Fitting a helical minibinder to a bacterial 3D domain protein

The site on this bacterial 3D domain-containing protein poses two chemical problems. Its strands present leucine and methionine side chains that favor nonpolar cover, while a neighboring stretch carries lysines and an arginine, whose charges need water or polar partners. A 66-residue minibinder has to accommodate both. All structures and binding effects here come from a model's predictions, and none has been measured.

Target sequence: MLVMATAYSSTVWQTDDTPFVTAAGTSVRDGIIANNMLPFGTRIRIPDLYGDKIFVVEDRMHKRKGGYQIDIWFPEYWQAKNFGAQTTLIEILGG

Starting binder: SKYEDIIRNLLESAKTIDELDRISIAIMEFIQGSGLFSRKEQIKLVTFALLNKVPVFDILEPLENQ

At the start, the binder's second helix sets Met28 against target Tyr68 and hydrogen-bonds Gln32 to the backbone of target Leu2. Its third helix covers target Leu2, Met4 and Thr87, then reaches target His62, Lys63 and Arg64. Edited residues are always the binder's. Each trial is made from and compared with the reference, the best design so far, initially this one.

1. Thr47 to Tyr with Phe57 to Trp comes out behind in the prediction. In the reference, Thr47 touches target Met4 and hydrogen-bonds to Thr87, while Phe57 lies against target His62, Lys63 and Arg64. The variant cannot be placed reliably. Either larger ring might crowd the interface, and the edits are dropped.

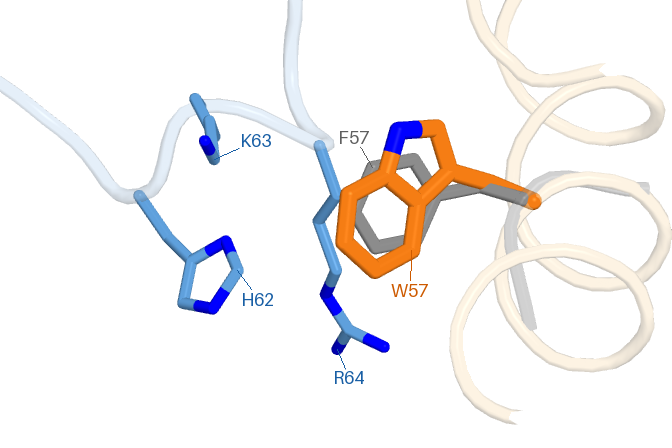
Phe57 to Trp beside target His62, Lys63 and Arg64, with the old side chain gray, the new one orange and target residues blue. These views use one predicted model apiece and draw its polar contacts as dashes; the description keeps to bonds found in a majority of the models.

2. Gln32 to Met with Ile43 to Arg is expected to hurt greatly. Methionine cannot make the glutamine's hydrogen bond to the target Leu2 backbone, and arginine brings charge to where Ile43 covers target Leu2 and Thr87. Both are plausible costs, but the model finds no dependable pose to check them against.

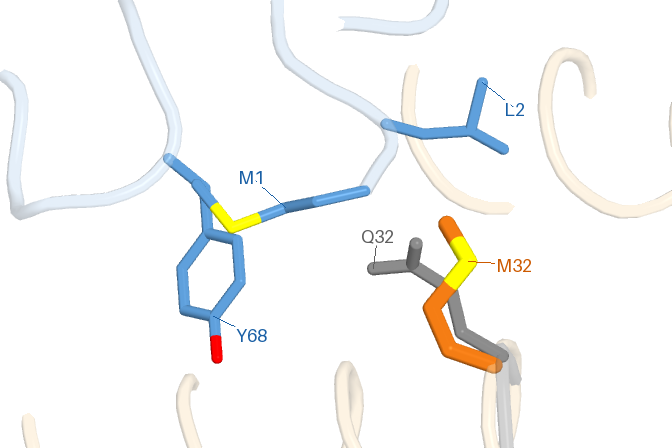
Gln32 to Met near target Met1, Leu2 and Tyr68, with the variant overlaid on the earlier design's pose.

3. Arg39 to Lys with Asp58 to Gly gives a much poorer predicted binder, whose placement is uncertain. Arg39 only grazes target Leu2 and Leu89, whereas Asp58 forms a salt bridge with target Arg64. Glycine removes that pairing and tends to loosen helices, although the lysine may share the blame.

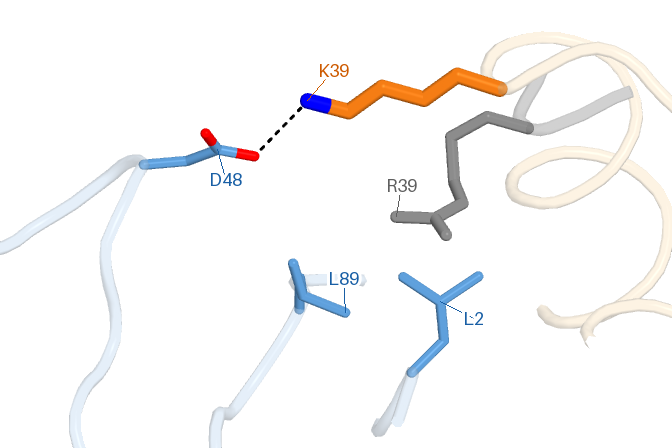
Arg39 to Lys with target Leu2, Asp48 and Leu89.

4. Leu50 to Met with Val54 to Trp falls behind in the prediction. Leu50 sits against target Met4 and Tyr68, and Val54 just reaches target Arg64. A flexible methionine may fit less snugly, or tryptophan may be too bulky, but the variant's pose is too doubtful to say. The starting design remains the reference.

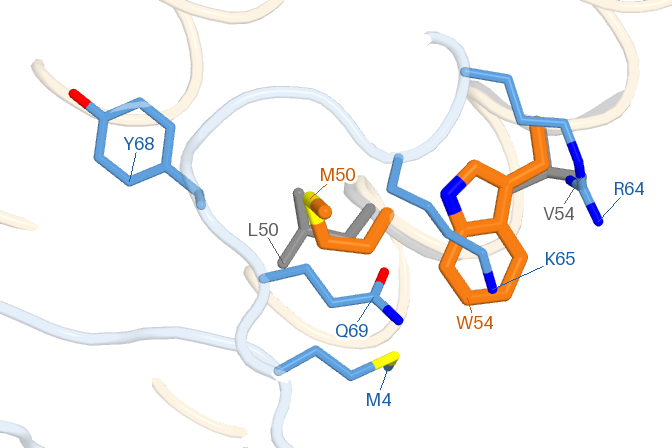
Leu50 to Met and Val54 to Trp among target Met4, Arg64, Lys65, Tyr68 and Gln69.

5. Lys53 to Gln with Val54 to Glu comes out ahead in the prediction. Both old residues merely brush the target's basic stretch. Gln53 now hydrogen-bonds to the backbone of target Arg64 and Lys65, while Glu54 lies against those residues, forms salt bridges with them and hydrogen-bonds to target Gln69. Trading a positive charge for a negative one plausibly suits this patch. Both edits enter the reference.

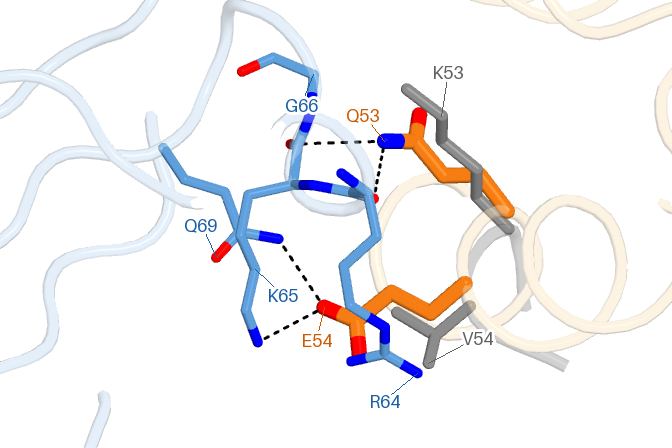
Val54 to Glu and Lys53 to Gln beside target Arg64, Lys65, Gly66 and Gln69.

6. Arg39 to Asn with Leu51 to Ile is expected to hurt. The short asparagine loses the arginine's faint contact with target Leu2 and Leu89. Isoleucine, which branches closer to the backbone, only skims the target Met4 that Leu51 rests against. Cover of the strands thins in both places, and either loss could matter.

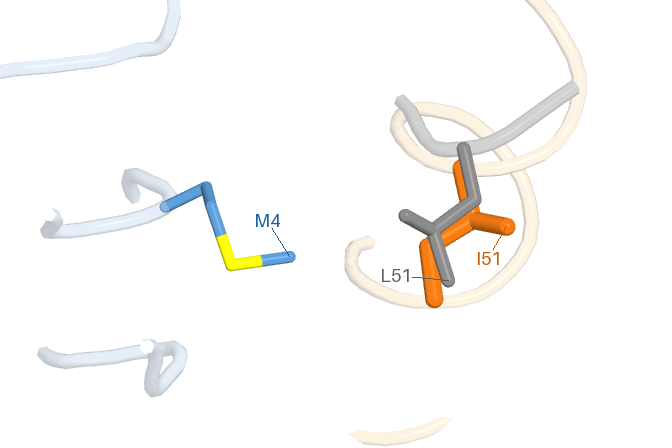
Leu51 to Ile next to target Met4.

7. Phe57 to Ala with Glu61 to Lys leaves the design far behind in the prediction, without a trustworthy pose. Alanine removes the ring lying along target His62, Lys63 and Arg64. Glu61 has no lasting target contact, but reversing its charge near those basic residues could add repulsion.

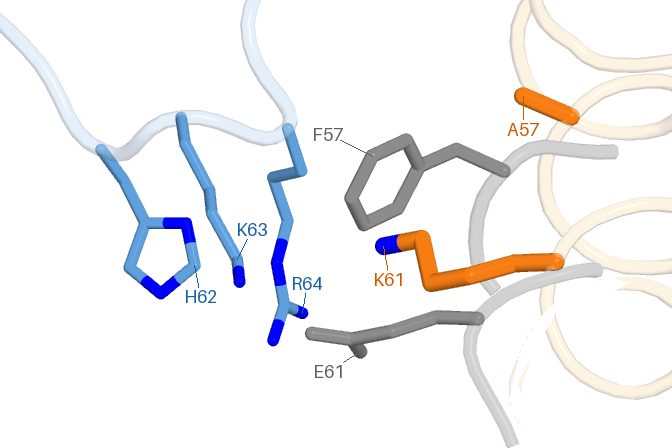
Phe57 to Ala and Glu61 to Lys near target His62, Lys63 and Arg64.

8. Leu50 to Val with Phe57 to Tyr makes a better predicted binder. Val50 keeps the leucine's contacts with target Met4 and Tyr68 and also meets Gln69. Tyr57 stays against target Lys63 and Arg64 but no longer engages His62. The compact valine may seat the helix better, and tyrosine's hydroxyl may suit the polar surroundings. Their contributions cannot be separated, and both are carried forward.

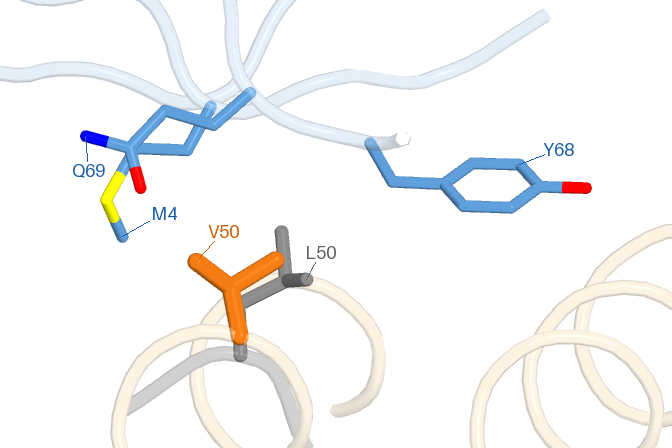
Leu50 to Val among target Met4, Tyr68 and Gln69.

9. Met28 to Tyr with Val50 to Ala is expected to hurt badly. Tyr28 keeps the contact with target Tyr68, reaches Leu2 and hydrogen-bonds to its backbone. Ala50, however, retains only target Met4, losing Tyr68 and Gln69. Binder Thr47 also leaves target Met4, and binder Gln53 loses its bond to the target Arg64 backbone. A gap at position 50 or a shift forced by the new ring could explain this.

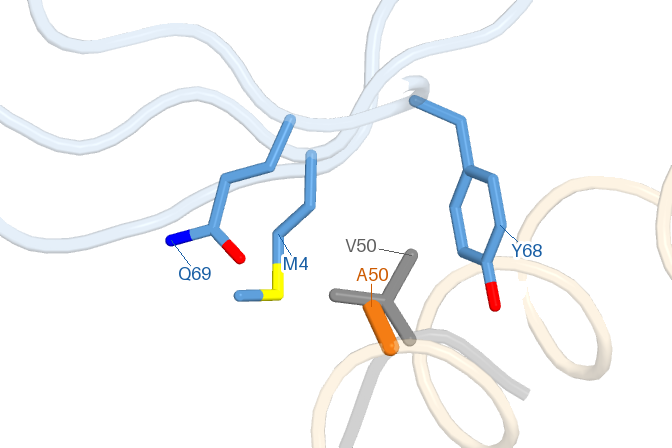
Val50 to Ala with target Met4, Tyr68 and Gln69.

10. Arg39 to Lys with Tyr57 to Gln comes out far behind in the prediction. Arg39 by now rests against target Leu2, a contact lysine does not maintain. Gln57 still touches target Arg64 but exchanges the ring's packing against Lys63 for a backbone hydrogen bond. Binder Asp58 and Glu61 gain contact with target Arg64 and Lys63 respectively, while binder Gln53 loses its bond to the target Arg64 backbone.

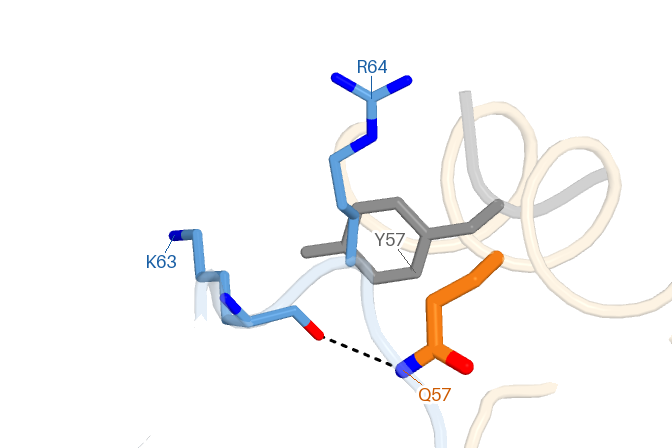
Tyr57 to Gln beside target Lys63 and Arg64.

11. Tyr57 to Gln alone yields a poorer predicted binder. The changes around target Lys63 and Arg64 repeat those of trial 10, including the lost bond from binder Gln53. A flat ring seems to serve these long side chains better than an amide does. The setback is smaller than in trial 10, suggesting that Arg39 to Lys carries its own cost.

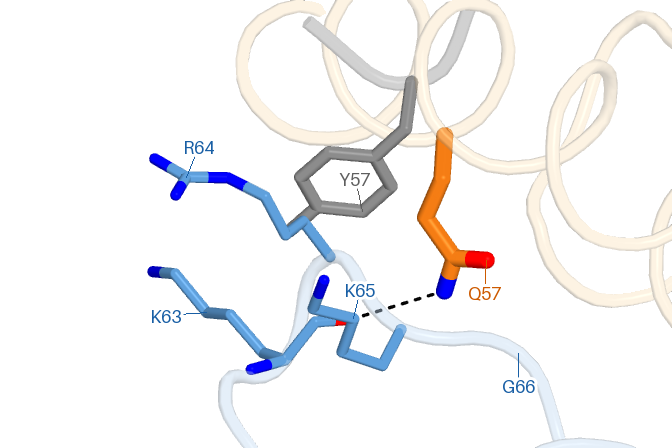
Tyr57 to Gln with target Lys63, Arg64, Lys65 and Gly66.

12. Ser24 to Tyr is expected to help. The serine makes no persistent target contact, whereas tyrosine reaches from the second helix to target Tyr68. Binder Val50 gives up its own contact with that ring, but the new aromatic pairing apparently more than compensates. Tyr24 joins the reference.

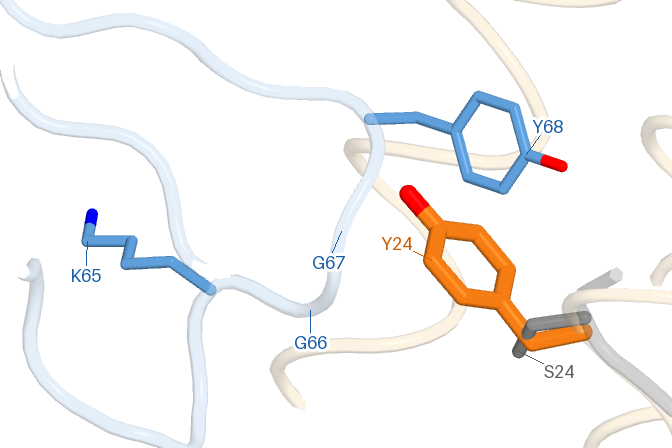
Ser24 to Tyr beside target Lys65, Gly66, Gly67 and Tyr68.

13. Gln42 to Tyr with Tyr57 to Ile produces a much poorer predicted binder that the model cannot position with confidence. Gln42 only brushes target Leu2, and a ring may not fit there. Isoleucine is nonpolar but lacks the flat face that Tyr57 offers target Lys63 and Arg64. Neither edit can be singled out.

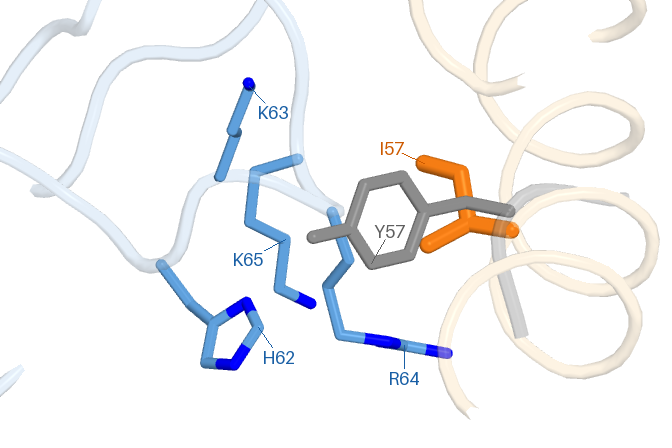
Tyr57 to Ile near target His62, Lys63, Arg64 and Lys65, with the variant overlaid on the earlier design's pose.

14. Arg39 to Asn with Thr47 to Ala falls far behind in the prediction. Asparagine is probably too short to replace Arg39 against target Leu2. Alanine lacks the hydroxyl that bonds to target Thr87 and offers less surface to Met4. No reliable pose emerges, so these explanations rest on the old contacts.

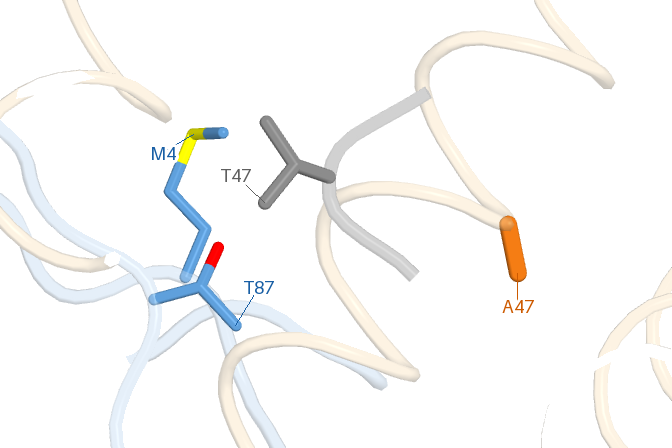
Thr47 to Ala near target Met4 and Thr87, with the variant superimposed on the earlier design's pose.

15. Tyr24 to Phe with Val50 to Thr is expected to hurt considerably. Phe24 still lies against target Tyr68, while Thr50 keeps target Met4 but loses Gln69. Threonine puts a hydroxyl in place of a methyl, perhaps unwelcome beside methionine. These modest contact changes do not fully explain so large a drop, and removing the tyrosine's hydroxyl may also count.

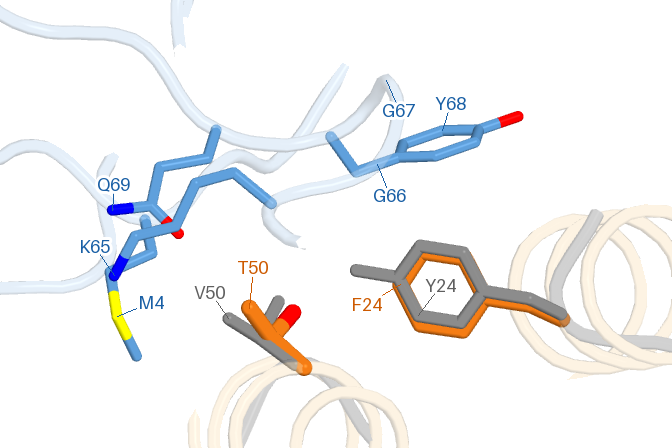
Val50 to Thr and Tyr24 to Phe among target Met4, Lys65, Gly66, Gly67, Tyr68 and Gln69.

16. Glu54 to Asn comes out behind in the prediction. The shorter, neutral asparagine still touches target Arg64, but the salt bridges to Arg64 and Lys65 disappear. As the only edit, it supports the inference that a carboxylate reaching those residues is valuable in itself.

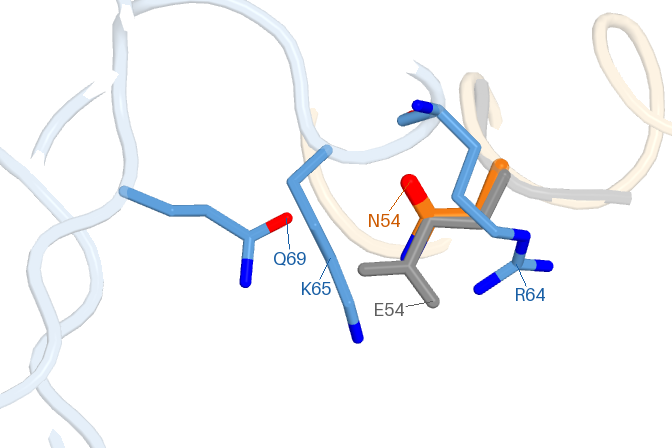
Glu54 to Asn beside target Arg64, Lys65 and Gln69.

17. Gln32 to Arg with Val50 to Ala is a far poorer predicted binder. Arg32 abandons target Leu2, backbone hydrogen bond included, and Ala50 keeps target Met4 but loses Gln69. Binder Tyr24 gains contact with target Gly66, and binder Glu29 a hydrogen bond to target Tyr68, yet these peripheral additions apparently cannot offset the losses.

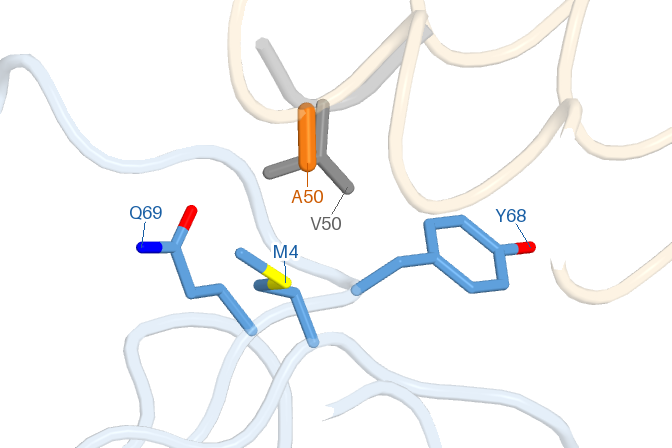
Val50 to Ala near target Met4, Tyr68 and Gln69.

18. Met28 to Ile with Glu29 to Lys is expected to hurt. Ile28 preserves the contact with target Tyr68, Lys29 grazes that ring where Glu29 had no stable partner, and binder Tyr24 gains target Gly66. The contacts do not explain the decline, and the reference stands.

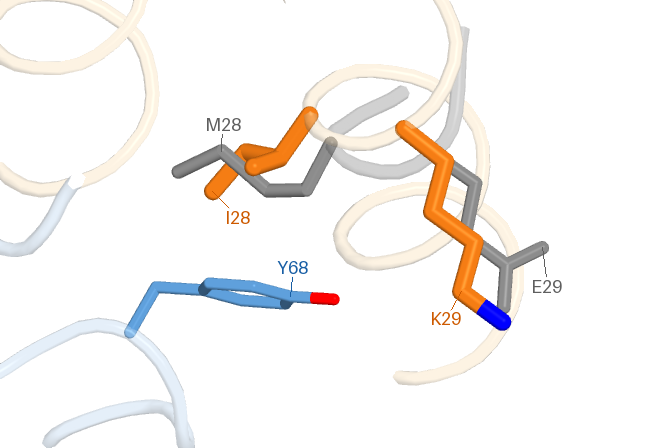
Met28 to Ile and Glu29 to Lys beside target Tyr68.

The best design overall is the one from trial 12, carrying Ser24 to Tyr, Leu50 to Val, Lys53 to Gln, Val54 to Glu and Phe57 to Tyr. It is a far better predicted binder than the start, and its interface is modelled with confidence.

Final binder: SKYEDIIRNLLESAKTIDELDRIYIAIMEFIQGSGLFSRKEQIKLVTFAVLNQEPVYDILEPLENQ

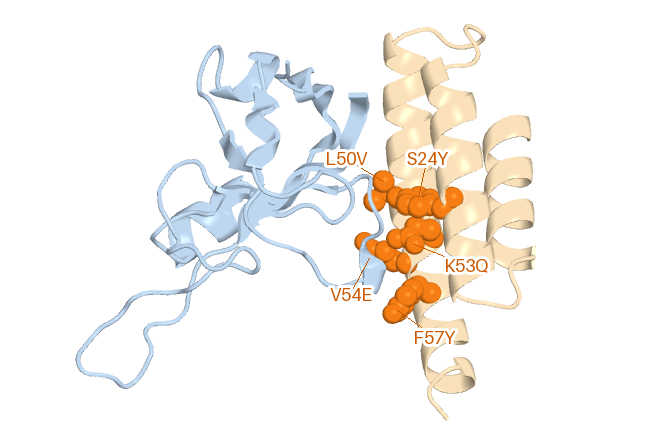
The whole final complex, with the target pale blue, the binder pale orange and side chains that differ from the start as orange spheres.

Along target Leu2, Met4 and Thr87, the predictions favor close, mostly nonpolar cover from binder Ile43, Val46, Val50 and Leu51, with a long Arg39 at the edge. Binder Gln32 and Thr47 add hydrogen bonds to the target Leu2 backbone and Thr87. For target Tyr68, they favor an aromatic partner at binder position 24, preferably tyrosine, alongside Met28.

At target Lys63, Arg64 and Lys65, they favor acidic side chains at binder positions 54 and 58, a neutral glutamine at 53 to bond with the backbone, and tyrosine at 57. Single edits directly support Tyr24, Glu54 and Tyr57, while the other preferences rest on contacts and paired edits.

The predictions argue against neutralizing Glu54 or giving up the ring at 57. With less certainty, they also disfavor replacing Arg39, Gln32 or Thr47, putting alanine or threonine at 50, and adding positive charge near the target's basic stretch.